Client: The target is an aminoglycoside phosphotransferase domain-containing protein from leotiomyceta.

Target sequence: MTDPTSFSRESQVGPWTAWPSLNEYWQRHYVNAVVNVCKQMAEWRGHSLGGVDGQNIPEYYLVTPGGSNNFSSVNLEAGCKAMGMDCSSVVFSHADLGPTNIIVEDEPRSGTVGIIDFEISGYPPRGWIRTKFRLCSGMDLYASATNNQTWWRAEVQKALGAAGFEDYAHAWMEWREYEPPQP

Starting minibinder: MSEPPLFILAYIRLERILKDDPSAEAWIDDKGRVRIEAPDGREYVISPSNIDILDAIVEEFERRVRRRR

Co-folded model of the target and the binder:
């Protein structure tokens, strides 16, 4: 324990209510910060598709169509293979990096971000990381924060592409017949 | 490296405890450090090289939950 001081308490939990007051520099800064988090986590390779502590990843987007919510690694892998993903390379992912799980300062000073709620984290194929940002509207900004709710998620996935993360969103739409899973 | 560092697993244990007893807030910052914020606004920062400190903190929160029951 080397730095016990901070005055940013409580303002960073929950939705990005600060988004309307952010200028373009800080909006871009936070996009880059989340991209860097994804890159750092993806350095942790797993042995097989699955969650942490022997759990499954409860990833509705990867469940094969027409069945119950079968989150078994075999079923999720079948979905990933149906999209043409390389399933031999699984990496650590938070899996839910939307605004509700990202903590920012109430007024930007240091620009650090916090990440919470790892309950669905695990080891998907590397190709799922960017792809989920393309598909999951649950990771959009709230309508109360902006008229451009998808901008943040779109910029994150573009920057992930520049960092070498693959995009399987069109393959996902073909596999799912353009019907995203409901929560 | 073929699995997340033991440091992140210790953080996930802390997160589960704090969901049951929200006596502090905790998160992972963008440098991979654990941050813990007490209700009085004090913040503690634990680097991944200090997993023993994080483990001790997690054990302390586990003890507090048991004693408050």
């Amino acid at each position: 324990m080397t730095d016990p001081t901070s005055f940013s308490r409580e303002s960073q939990v929950g939705p990005w209510t600060a988004w309307p007051s952010l200028n373009e520099y800080w909006q871009r800064h936070y996009v880059n910060a989340v991209v860097n988090v994804c890159k750092q986590m993806a350095e942790w390779r797993g042995h097989s598709l699955g969650g942490v502590d022997g759990q499954n990843i409860p990833e509705y987007y990867l469940v094969t169509p027409g069945g119950s919510n079968n989150f078994s690694s075999v079923n999720l892998e079948a979905g990933c293979k149906a999209m043409g993903m390389d399933c031999s390379s699984v990496v650590f992912s938070h899996a839910d990096l939307g605004p509700t799980n990202i903590i920012v300062e109430d007024e930007p000073r240091s620009g650090t971000v916090g990440i919470i709620d790892f309950e669905i984290s695990g080891y998907p194929p590397r190709g799922w990381i960017r792809t989920k940002f393309r598909l999951c509207s649950g990771m959009d900004l709230y309508a109360s924060a902006t008229n451009n709710q998808t901008w943040w998620r779109a910029e994150v996935q573009k920057a992930l592409g520049a960092a070498g993360f693959e995009d399987y969103a069109h393959a996902w739409m073909e596999w799912r017949e353009y019907e995203p899973p409901q929560p | 490296m073929s699995e997340p560092p033991l440091f992140i697993l210790a953080y996930i244990r802390l997160e589960r405890i704090l969901k049951d007893d929200p006596s502090a807030e905790a998160w992972i910052d963008d440098k991979g450090r654990v941050r813990i914020e007490a209700p009085d606004g004090r913040e503690y920062v634990i680097s991944p090289s200090n997993i023993d400190i994080l483990d001790a903190i997690v054990e302390e929160f586990e003890r507090r939950v048991r004693r408050r029951r």

Consultant: The structures and binding effects discussed here are all inferred by computation, not measured.

Client: What does I12F do in the binder's first helix?

Consultant: It is predicted to impair binding. Ile12 rests against the target's Val52 and Phe118, whereas with phenylalanine no reliable binding arrangement emerges. The ring may be too bulky for this hydrophobic spot.

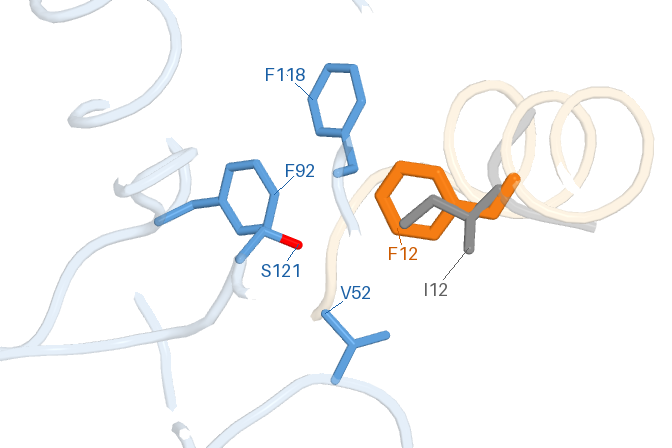
Close-up of I12F near the target's Val52 and Phe118, with the old side chain gray, the new one orange and target residues blue. Dashes in these pictures mark polar contacts in a single prediction; the discussion ignores those that don't recur across predictions.

Client: And I12G?

Consultant: This candidate comes out behind in the prediction. Glycine makes no lasting contact and the binder shifts: its Pro5 meets the target's Tyr123, while its Glu15 stops packing against the target's Asp117. Together, the two mutations suggest a need for a medium-sized hydrophobic side chain, so Ile12 stays.

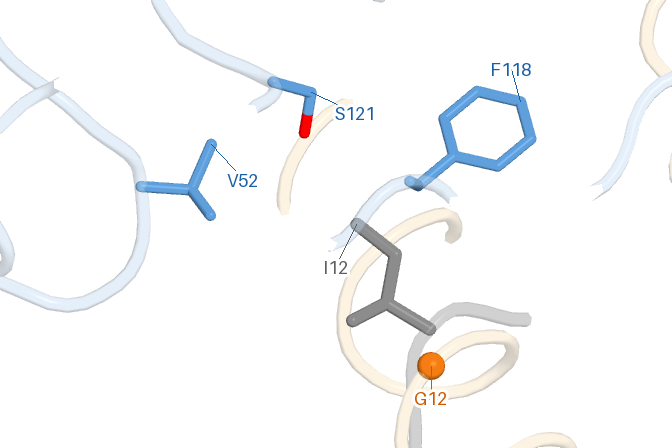
I12G beside the target's Val52, Phe118 and Ser121.

Client: What about D30T, in a binder loop?

Consultant: The mutation is predicted to impair binding. Asp30 lies against the target's Thr112 and Val113, and its backbone hydrogen-bonds to Gln40 and to Val113's backbone. Threonine keeps only the Val113 interactions, perhaps because its branched side chain changes how the loop sits.

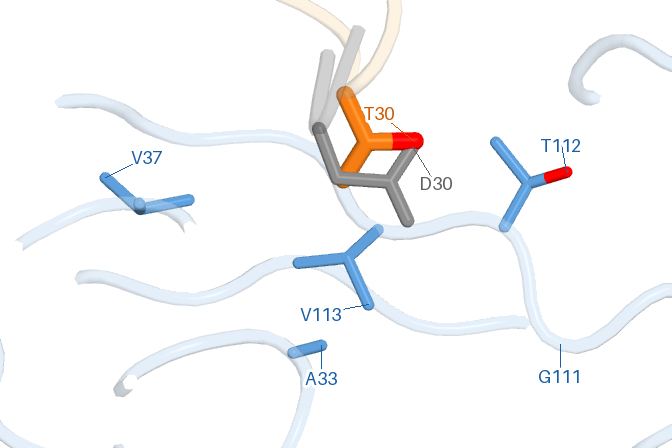
D30T with the target's Gly111, Thr112 and Val113.

Client: How does R16N fare in the first helix?

Consultant: Predicted binding is about unchanged. Arg16 forms a salt bridge with the target's Asp53, and the shorter, neutral asparagine has no stable partner. That bridge appears dispensable, though the parent sequence keeps Arg16.

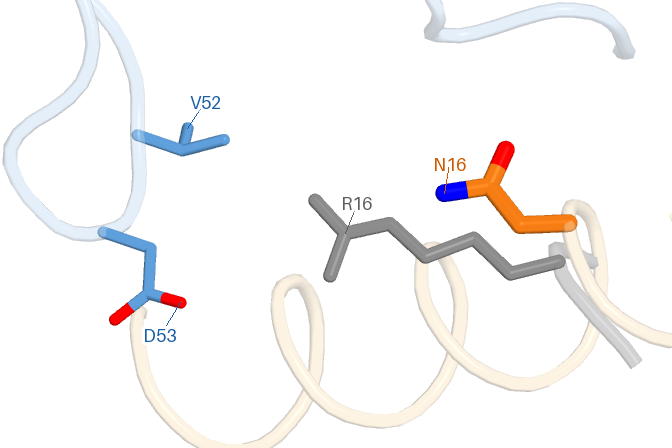
R16N near the target's Val52 and Asp53.

Client: And E15D, next door?

Consultant: It comes out behind in the prediction. Glu15 packs against the target's Asp117 and hydrogen-bonds to the backbone of Asp117 and Phe118. Aspartate only grazes Phe118. It has the same charge but is one carbon shorter, so reach probably matters.

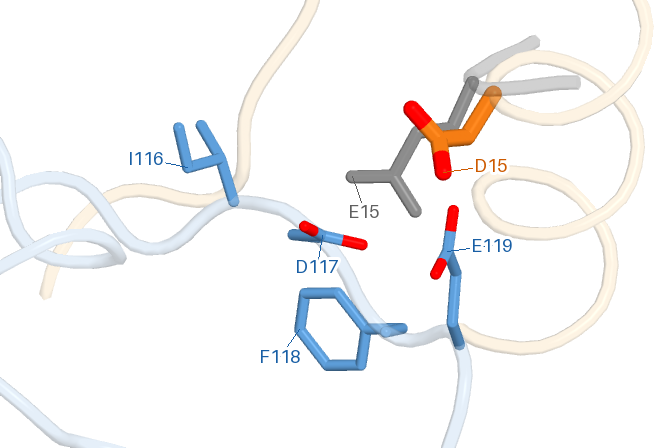
E15D alongside the target's Asp117 and Phe118.

Client: What happens with D30P?

Consultant: Proline is predicted to impair binding. It still sits against the target's Thr112 and Val113, but both hydrogen bonds vanish, and proline has no backbone NH to donate. New contacts from the binder's Glu25 to the target's Arg9, and from Trp27 and Arg35 to the target's Phe7, apparently cannot compensate. Both replacements of Asp30 lose the Gln40 bond, which suggests it matters.

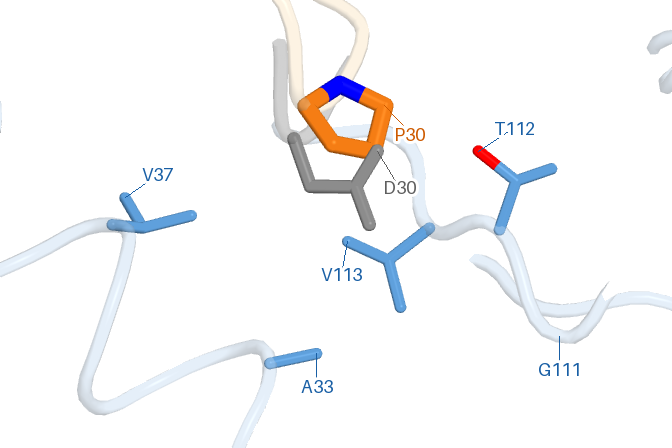
D30P with the target's Val37, Thr112 and Val113.

Client: How about E25R, on the first strand?

Consultant: This is predicted to improve binding, and becomes the parent sequence. Glu25 brushes the target's Glu10 and Val13, while arginine brushes Ser11, and the binder's Ile8 loses contact with the target's Phe92. These contacts don't explain the gain, though removing a negative charge near Glu10 may help.

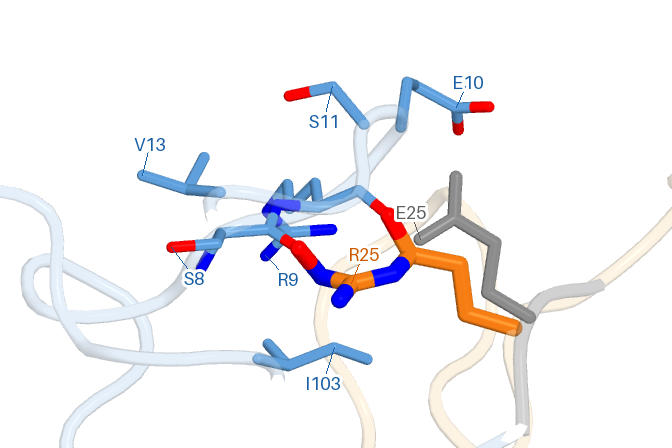
E25R near the target's Glu10, Ser11 and Val13.

Client: What does E43H do on the third strand?

Consultant: The prediction hardly moves. Glu43 has no persistent contact, histidine leans on the target's Pro4, and the binder's Ile8 regains the target's Phe92. These additions seem to count for little, and the mutation is not kept.

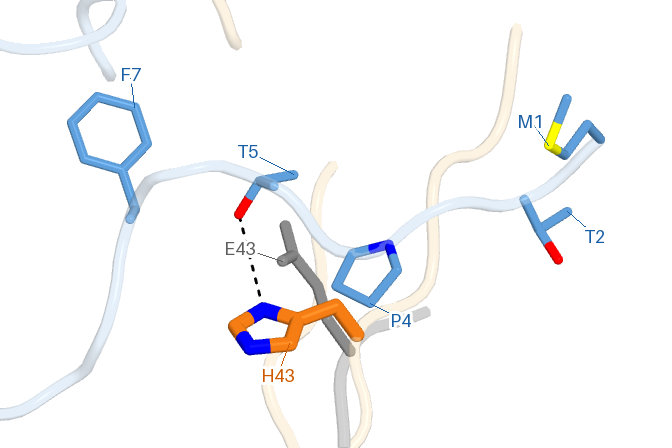
E43H near the target's Pro4, Thr5 and Phe7.

Client: And R35E, on the second strand?

Consultant: It comes out level in the prediction. Arg35 has no regular partner, whereas glutamate forms a salt bridge with the target's Arg9. The binder's Trp27 also meets Arg9, and its Ile8 meets Phe92. Pairing charges may only repay the cost of shedding water, and Arg35 stays.

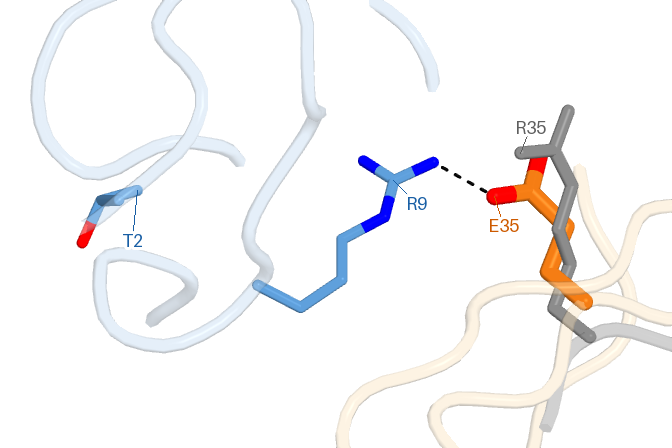
R35E with the target's Thr2 and Arg9.

Client: What about I53R, in the second helix?

Consultant: This candidate comes out ahead in the prediction and is the new parent sequence. Neither side chain holds a contact with the target, so the interface offers no explanation. An effect on the binder's own fold or charge is possible.

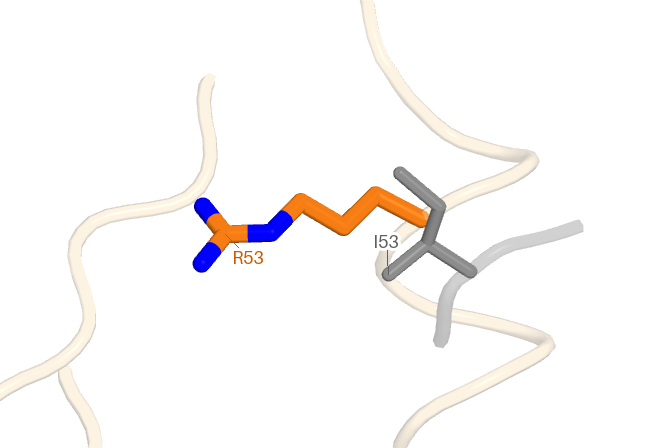
I53R, with no target residue near enough to be drawn.

Client: How does G32L fare on the second strand?

Consultant: Leucine is predicted to improve binding. Gly32 only skims the target's Gln40, but Leu32 nestles against Gln40, Met41 and Trp44 on a target helix. It probably covers a largely hydrophobic patch that glycine leaves open, and it joins the parent sequence.

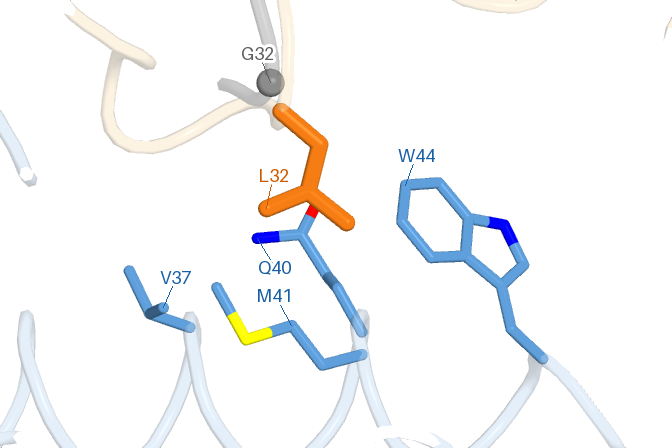
G32L against the target's Gln40, Met41 and Trp44.

Client: And L9K, in the first helix?

Consultant: Predicted binding stays much the same. Leu9 lies against the target's Val52 and Asp53. Lysine preserves both contacts, presumably through its long carbon chain, and adds a salt bridge to Asp53. As at position 16, that bridge seems to matter little, and Leu9 remains.

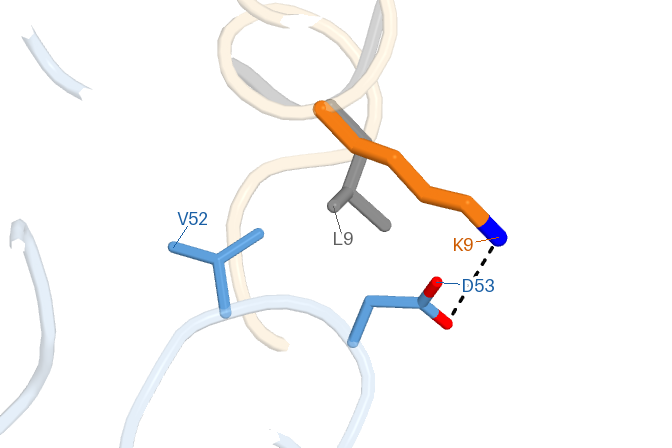
L9K beside the target's Val52 and Asp53.

Client: What does P5Q do, early in that helix?

Consultant: It comes out ahead in the prediction and is carried forward. Pro5 has only a glancing contact with the target's Tyr123. Glutamine packs against Tyr123 and Val52 and hydrogen-bonds to Val52's backbone, likely anchoring this end of the helix. The binder's Ile8 also gains contact with Val52, although its Glu15 no longer packs against the target's Asp117.

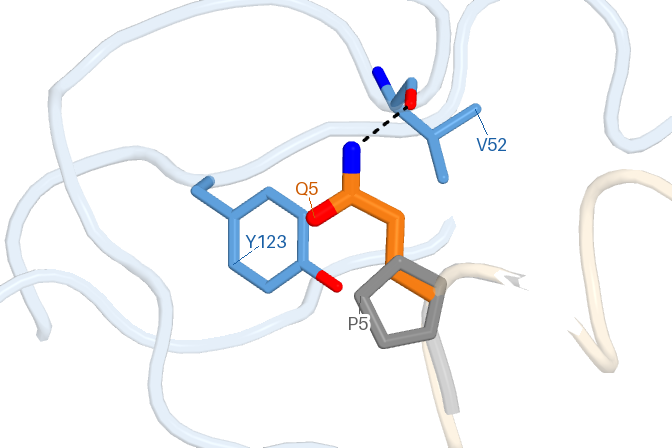
P5Q with the target's Val52 and Tyr123.

Client: How about E43Y?

Consultant: There is no real change in predicted binding. Glu43 has no lasting contact, and tyrosine just grazes the target's Phe7. The binder's Lys19 gains a salt bridge to the target's Glu119, and its Trp27 meets the target's Gln12. As with histidine, a ring here appears to add little, so Glu43 stays.

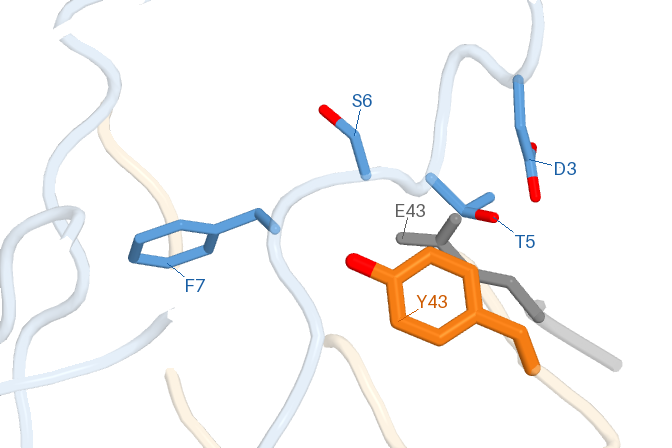
E43Y near the target's Thr5, Ser6 and Phe7.

Client: And K31E, in the loop beside Asp30?

Consultant: The prediction puts it even with the parent sequence, which is retained. Either side chain only brushes the target's Gln40, so charge here seems unimportant. Elsewhere, the binder's Asp30 gains a hydrogen bond to the backbone of the target's Val113, while its Glu37 comes near the target's like-charged Glu10.

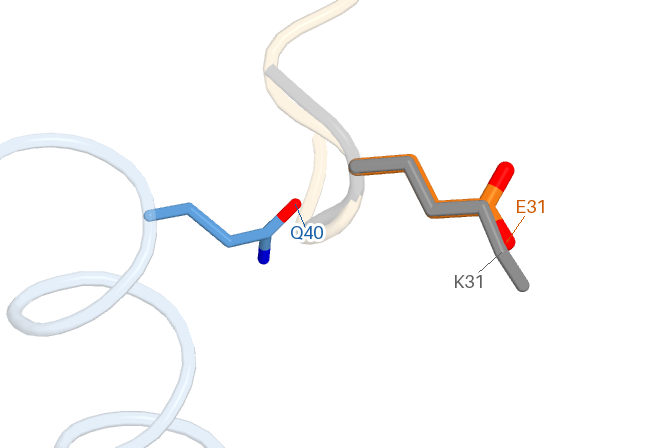
K31E next to the target's Gln40.

Client: What happens with P48V, in a later loop?

Consultant: Predicted binding is essentially unaffected. Pro48 rests on the target's Trp44, and valine loses that contact, which suggests it is a minor one. Pro48 is kept.

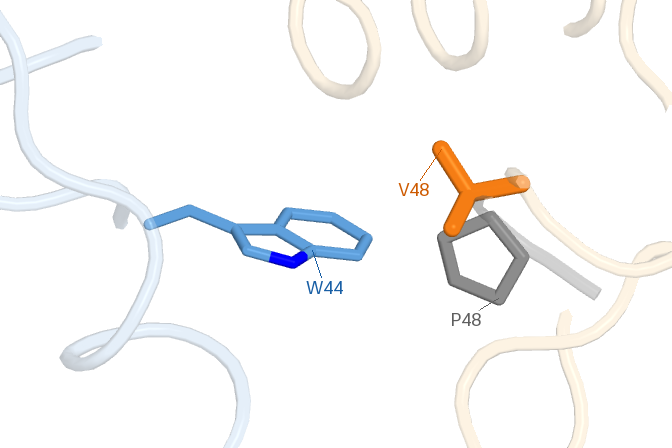
P48V near the target's Trp44.

Client: Which design is best overall?

Consultant: The one carrying P5Q+E25R+G32L+I53R. It comes out far ahead of the start in the prediction, with a confidently modelled interface.

Final sequence: MSEPQLFILAYIRLERILKDDPSARAWIDDKLRVRIEAPDGREYVISPSNIDRLDAIVEEFERRVRRRR

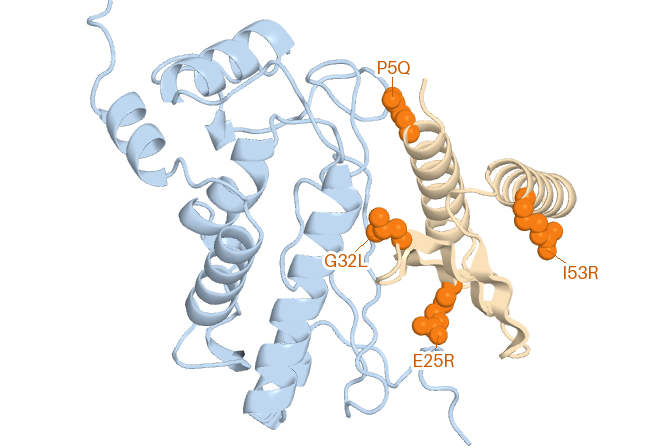
The final complex, with the target pale blue, the binder pale orange and side chains that differ from the start as orange spheres.

Client: What does this target want from a binder?

Consultant: The predictions favor hydrophobic coverage of the target's Trp44, Val52, Phe92 and Phe118, supplied by the binder's Pro4, Ile8, Leu9, Tyr11, Ile12 and Ile28. Leu32 extends that coverage across the target's Gln40, Met41 and Trp44.

They also favor hydrogen bonds to the target's backbone. The binder's Gln5 reaches Val52 and its Glu15 reaches Asp117 and Phe118, both using long polar side chains, while its Ile28 and Asp30 pair backbone to backbone with Ile115 and Val113. Arginine is preferred at binder positions 25 and 53, for less certain reasons. In the final model, Arg25 lies against the target's Phe7 and Ser8 and hydrogen-bonds to its Gln12.

In the binder, the predictions argue against phenylalanine or glycine at 12, a shorter acid at 15, and threonine or proline at 30. Extra salt bridges to the target's Arg9 or Asp53 bring no clear predicted gain, and binder positions 9, 16, 31, 35, 43 and 48 tolerate the replacements tried.